Designing a minibinder against a hemerythrin-like protein

The starting design is a 90-residue minibinder that lays two helices against a largely helical hemerythrin-like domain-containing protein from Polyangiaceae.

Target sequence: MDALDLLEQQHLELSALMARIAAEPSPGLRTSMVAQLSRMIDAHVRIEETYLYPVCAERMAGDRKPLHDAYEKHGLARFAADNLLRTRVTDVRFEARLRLLRDVFAHHADEEEGILFPKAKRGLTDEQLDVIGSDLERAYEVLLRVGVSAGAPLVRSQRGWPRRGAHTVRAARPVSRRRGEGQRARGC

Starting binder sequence: PDPDVPLPGETEAEHRKRQWKAFLRESEEDDEARFVRQLAMVLDDYEDDMAASSSGAKREKIKERFLRRVERRTRTFKLQVTAYTKGLAQ

Predicted starting complex, target first:
Amino acid sequence: MDALDLLEQQHLELSALMARIAAEPSPGLRTSMVAQLSRMIDAHVRIEETYLYPVCAERMAGDRKPLHDAYEKHGLARFAADNLLRTRVTDVRFEARLRLLRDVFAHHADEEEGILFPKAKRGLTDEQLDVIGSDLERAYEVLLRVGVSAGAPLVRSQRGWPRRGAHTVRAARPVSRRRGEGQRARGC
Amino acid sequence: PDPDVPLPGETEAEHRKRQWKAFLRESEEDDEARFVRQLAMVLDDYEDDMAASSSGAKREKIKERFLRRVERRTRTFKLQVTAYTKGLAQ
């Protein structure tokens, strides 16, 4: 799956999860779903900042305002998610805070899909987008499985993906593809 | 002032609260309006891709992607409508 299709799918999955939380009557289930939502938002934001945004920066050397705006929207989404996580699901403010997170995240998704995705796509082949998508998917699965601390800083710069290699990299073939143990756990 | 630009002397927490308040005042689009707008964007992308396409195999891939994007957005919208119908029944 290419990088942009993957991220769009994650946007829609997160929006759907927020709708399911709004409709869930069980306080215990609501609580566990909010914790899952918080982990998924953090992982989603981190893979975008680590893998996608450096590629965008290379494509937008002349005008990086949309990328700066995207980082700020990530900060707002993280703040809204943390605020919701600290709110008991039985609190009278819970519904309003969930609605606010939904709206903040929808704005993030709209700006990315409408502005950043078209710019990132320029000069990339379908194969390059598939390689980036595989890296994003792998990183997302790792972050969800090992867990991340609530409130972990999303502005911490980790260079997990070389920008120049992304333009010229052929499809990667794992050396150990005959292992077959399922240690990669791709069934997510 | 631009809510996305920190003010002099403003802490990160103060900046996030100011952004949050500004966002609350500006966010007026409901789920239906967003869904309709998003479908229009998906259709525009499809038309652009088809206009740029030169092969039958590429066009079939573009059609499959279009249908997949429409289906995913429709599914999420249906869940949102169900959630709000329960909220409006109170």

On the binder's first helix, W20 and F23 rest against target L76 and L100, while R34 and R37 pair with target D110. On the second, a run of arginines meets target D5 and E8, and T76 sits against target L12. All structures and changes in binding described here are computed, not measured.

1. How is R16K/Q80R expected to bind relative to the starting design? Likely far worse. Binder R16 pairs with target E72 and lies against G75 and F79, while binder Q80 grazes target S15 and A19. The mutant cannot be placed reliably. Lysine keeps the charge but may lack the needed reach, though Q80R could equally be responsible.

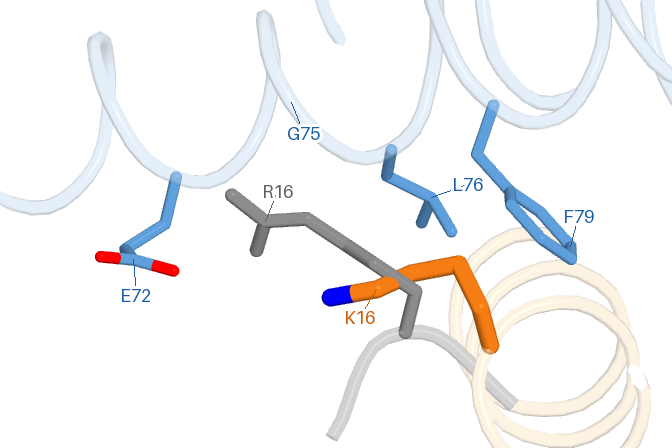
R16K near target E72, G75, L76 and F79, with the old side chain gray, the new one orange and target residues blue. Throughout, dashed lines are the polar contacts of just the one model drawn; a bond that most other predictions lack is treated as absent in the text.

2. Is D31R/R34F predicted to be a better binder than the running best, still the starting design? No, a much poorer one. On the first helix, D31 forms a salt bridge with target R102, and R34 with target D110. The mutant has no dependable pose, plausibly because it removes both pairings and puts a positive charge near a target arginine.

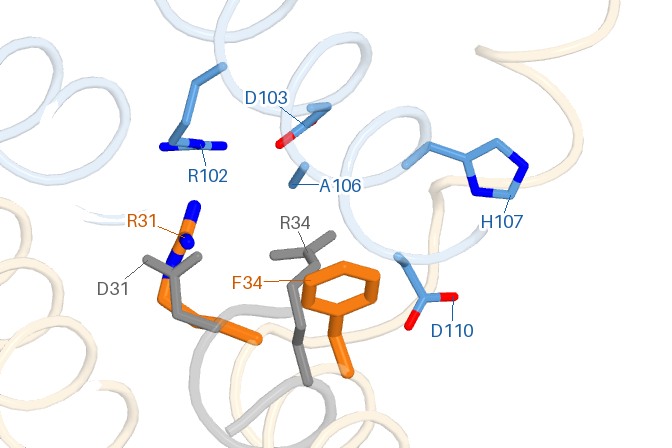
D31R/R34F near target R102, D103, A106 and D110.

3. Does E12P/K86R make the modelled association less stable? Yes, it does. Binder position 12 makes no lasting contact before or after, and R86 touches target A23 just as lysine does. Elsewhere, binder K58 loses its salt bridge to target D126. Proline may disturb the first helix, but the local contacts offer no explanation.

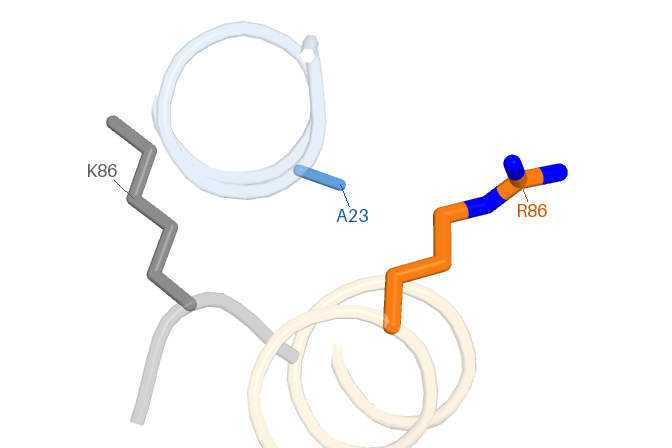
K86R beside target A23.

4. What outcome is expected for S27N/T76A? Binding is likely severely impaired. Binder S27 only brushes target D103, but T76 hydrogen-bonds to the backbone of target L12 and nestles against L12, S15 and A16. Alanine lacks both the hydroxyl and some of the bulk, which may be why no clear pose emerges, although S27N is not ruled out.

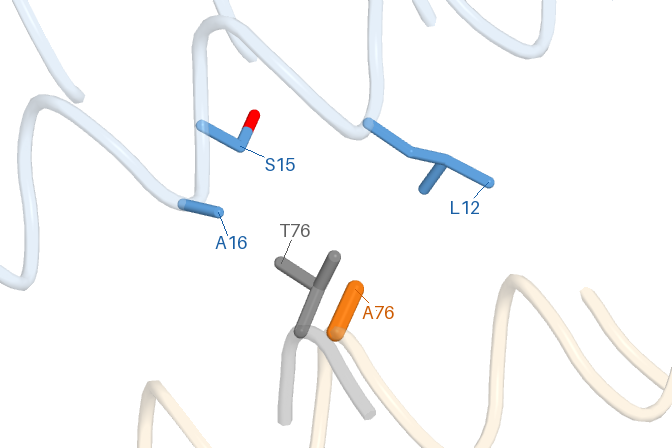
T76A beside target L12, S15 and A16.

5. Is D45H/R65Y predicted to bind better than the running best? Yes, it is the better binder. Binder D45 has no steady partner, whereas H45 lightly touches target E113 and P118. Y65 gives up arginine's salt bridge to target D5 but still rests against that residue. Removing a negative charge near target E113 may help, though neither mutation is tested alone. Both carry forward into the new running best.

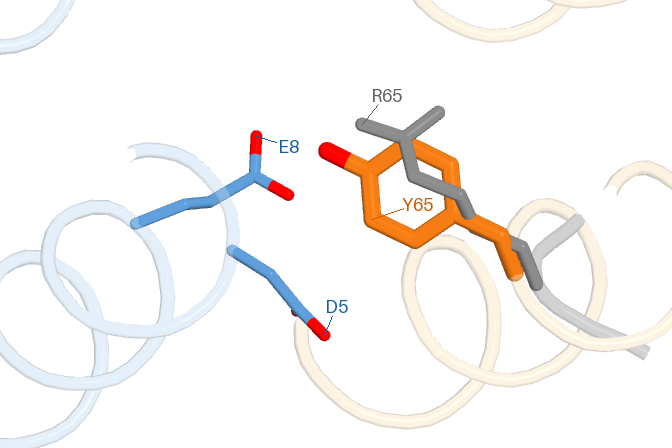
R65Y near target D5 and E8.

6. Does R16G/F23Y weaken the predicted association? Yes, it becomes less stable. Glycine loses the contacts of binder R16, including the salt bridge to target E72. Y23 keeps phenylalanine's contacts with target V104 and H107 but loses D103. The binder shifts: H45 settles against target G114 and P118, while Y65 leaves target D5. With contacts traded this widely, the cause is uncertain.

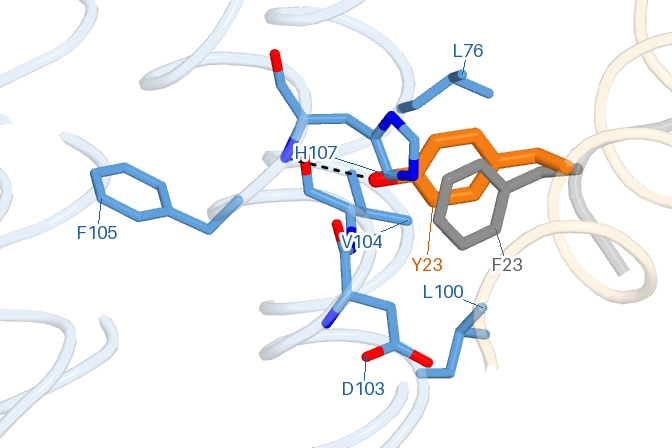
F23Y near target D103, V104 and H107.

7. How should D30W/Q90L compare with the running best? Predicted binding is greatly improved. Neither original residue holds a steady contact. Now W30 lies across target R102, D103 and A106, and L90, at the binder's end, meets target P25. The pose shifts, with binder W20 leaving target L76 and L100 for A23, P25 and a backbone hydrogen bond to A22. The added nonpolar contact probably helps, but the credit belongs to the pair. Both carry forward, making this the running best.

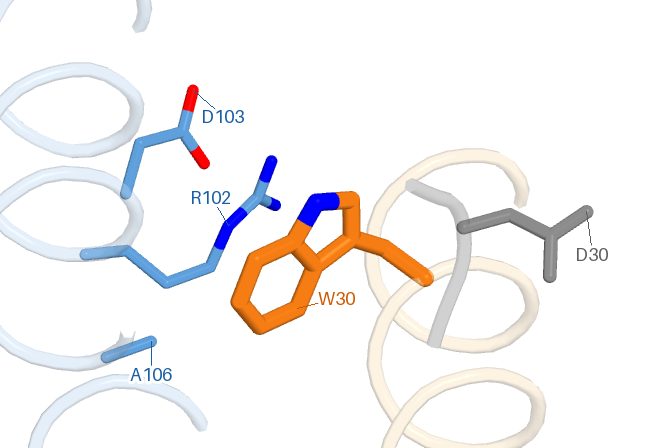
D30W beside target R102, D103 and A106.

8. Is M41S/R72K expected to be the better binder? No, it is far poorer, and its placement is unresolved. Binder M41 covers target E113 and G114, while R72 bridges target D5 and E8 and touches Q9. Serine probably cannot fill methionine's space, and lysine may struggle to engage both acids as arginine's broad charged tip does.

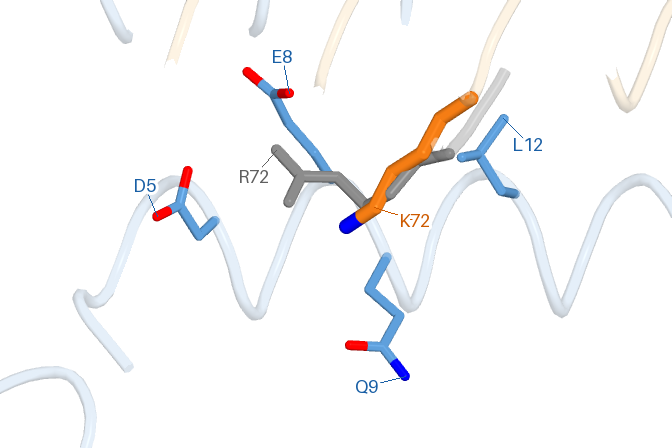
R72K near target D5, E8, Q9 and L12.

9. Does R72K/Q80W destabilize the modelled complex? Yes, greatly, leaving no trustworthy pose. Lysine again replaces the binder arginine that spans target D5 and E8, and tryptophan may crowd the spot where binder Q80 meets target A19. Two losses involving R72K cast suspicion on it, but it never appears alone.

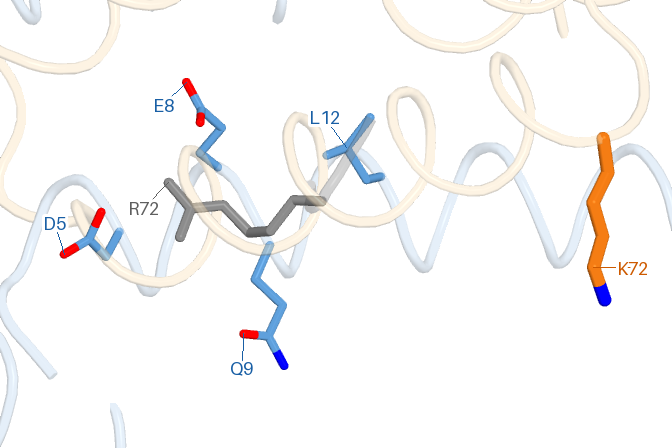
R72K beside target D5, E8, Q9 and L12.

10. What is the expected effect of W30I/M41K? Binding is likely much weaker, and the binder finds no convincing position. Isoleucine lacks the broad ring that W30 spreads over target R102, D103 and A106. Lysine might seem suited to target E113, but it replaces M41's nonpolar contact there and at G114. Either change could account for the loss.

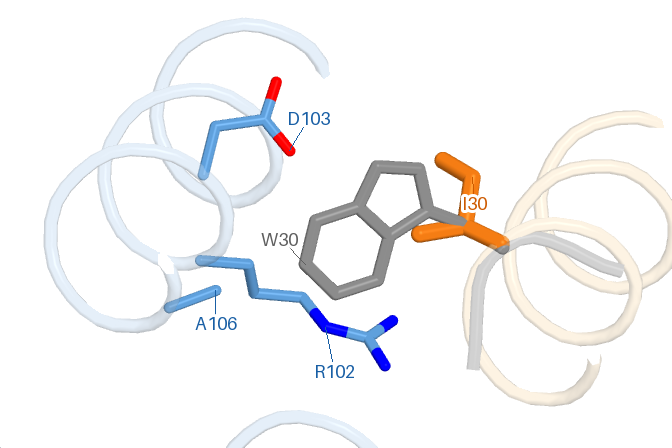
W30I beside target R102, D103 and A106.

11. Is Q38R/M41R predicted to outperform the running best? No, it binds far worse in the model and has no settled pose. Binder Q38 skims target D110 and E113, so added positive charge looks attractive. Yet serine, lysine and arginine at binder position 41 all accompany large losses, suggesting that the surface by target G114 prefers a nonpolar side chain.

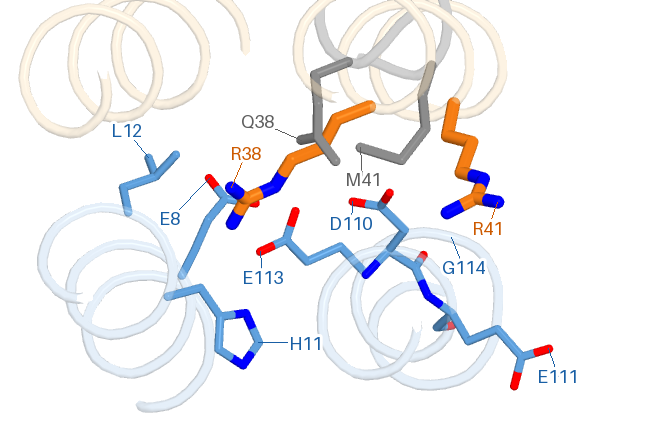
Q38R/M41R near target D110, E113 and G114.

12. Does R73K/T76I make the predicted association less stable? Yes, much less. Binder R73 bridges target E8 and E113 and touches L12, whereas lysine keeps only the E113 pairing. I76 retains the contact with target L12 and adds S15. New hydrogen bonds form elsewhere, but binder W20 loses target A22 and P25. Arginine's ability to link two target helices may matter, though T76I could also contribute.

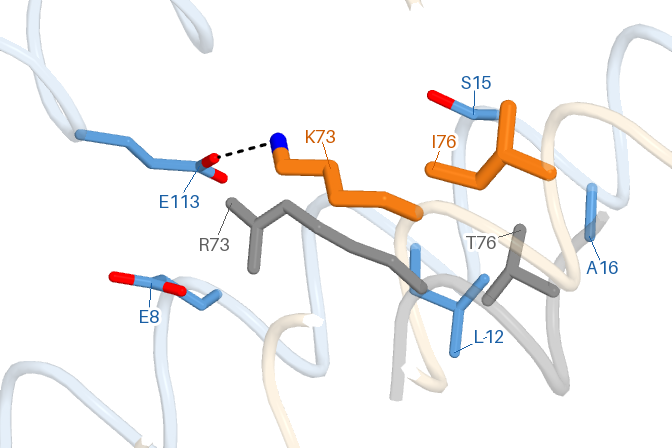
R73K/T76I near target E8, L12, S15 and E113.

13. How is R16Y/Y65F expected to fare? Likely far worse, with an uncertain binding position. In the running best, binder R16 only grazes target T90 and V92, and Y65 leans on target K121. Phenylalanine removes just a hydroxyl, so these modest contacts do not explain so large a drop.

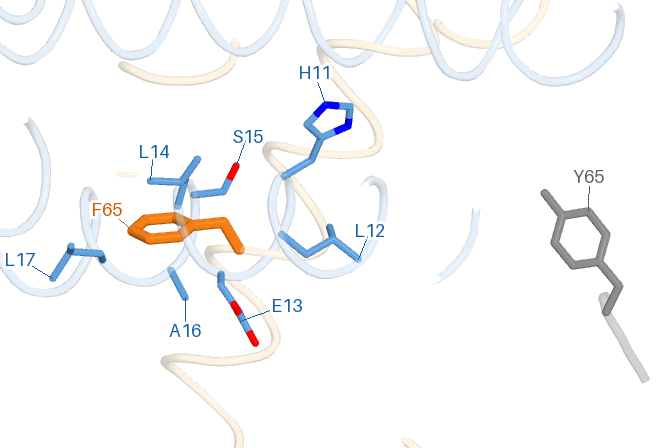
Y65F shown with target H11, L12, S15 and A16.

14. Is E26Y/Y65K a better binder by prediction? No, a much poorer one that cannot be docked with confidence. Tyrosine removes the charge that pairs binder E26 with target R99, while K65 would bring a positive charge toward target K121. Both changes look electrostatically unfavorable.

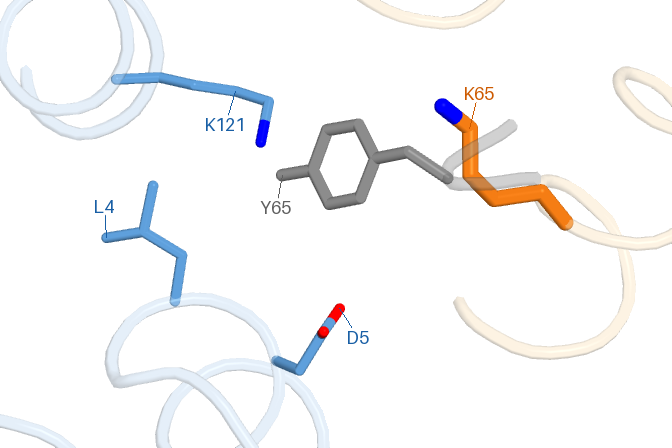
Y65K near target L4, D5 and K121.

15. Does W20F/Q38Y lower the computed stability of the complex? Yes, sharply, and no reliable pose remains. Binder W20 hydrogen-bonds to the backbone of target A22 and rests on A23 and P25. Phenylalanine lacks the ring NH for such a bond, and Y38 may be too bulky beside target D110 and E113.

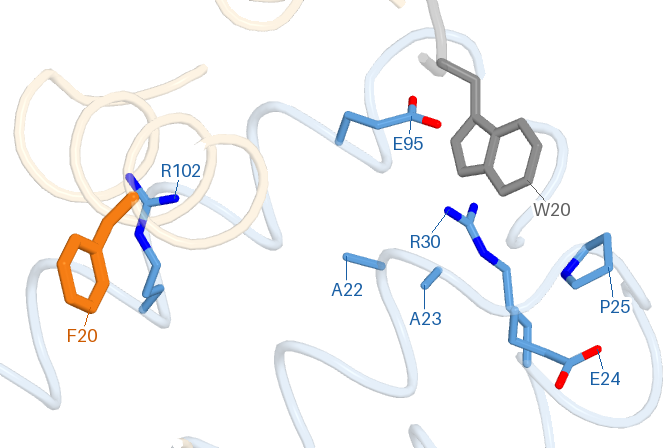
W20F near target A22, A23 and P25.

16. What binding outcome is expected for R34M/Q80M? It is likely greatly impaired, with no well-defined pose. Binder R34 pairs with target D110, hydrogen-bonds to S15 and touches A106, while binder Q80 meets target A19. Methionine cannot supply arginine's polar bonds. Neither could phenylalanine earlier, which suggests that they matter, although both mutants carry a second change.

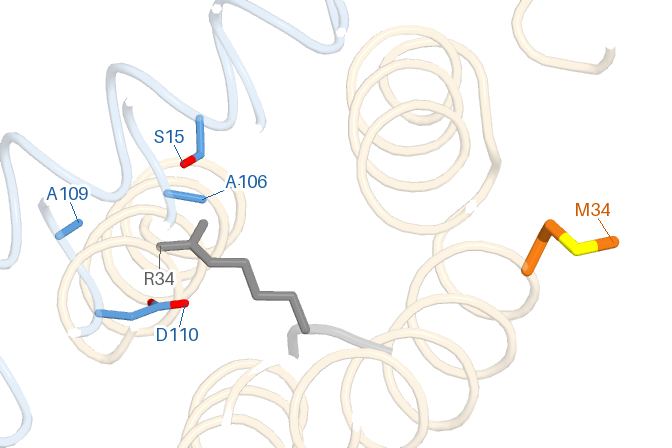
R34M near target S15, A106 and D110.

The best design overall is mutant 7, which carries D30W/D45H/R65Y/Q90L. It has a confidently modelled interface and is predicted to bind far better than the start.

Final binder sequence: PDPDVPLPGETEAEHRKRQWKAFLRESEEWDEARFVRQLAMVLDHYEDDMAASSSGAKREKIKEYFLRRVERRTRTFKLQVTAYTKGLAL

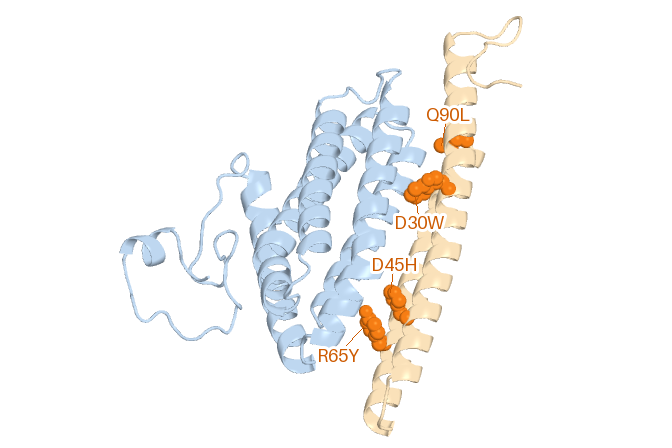
The whole final complex, with the target pale blue, the binder pale orange and side chains that differ from the start as orange spheres.

The predictions favor arginines on the binder's second helix facing the target's acids: R68 with D5, R69 with E8, R72 with both, and R73 with E8 and E113. On the first helix, they favor R34 opposite target D110 and an acidic E26 opposite target R99.

Around these charges, they favor broad or nonpolar side chains: W30 over target R102, D103 and A106, W20 and L90 by the target's P25 loop, M41 and H45 by target G114, and Y65 against target K121. A compact T76 sits against target L12.

Since mutations come in pairs, individual preferences remain inferences. The predictions argue against swapping binder R72 or R73 for lysine, removing the charge of R34 or E26, shrinking either interface tryptophan, making position 41 polar or charged, and enlarging Q38 or Q80.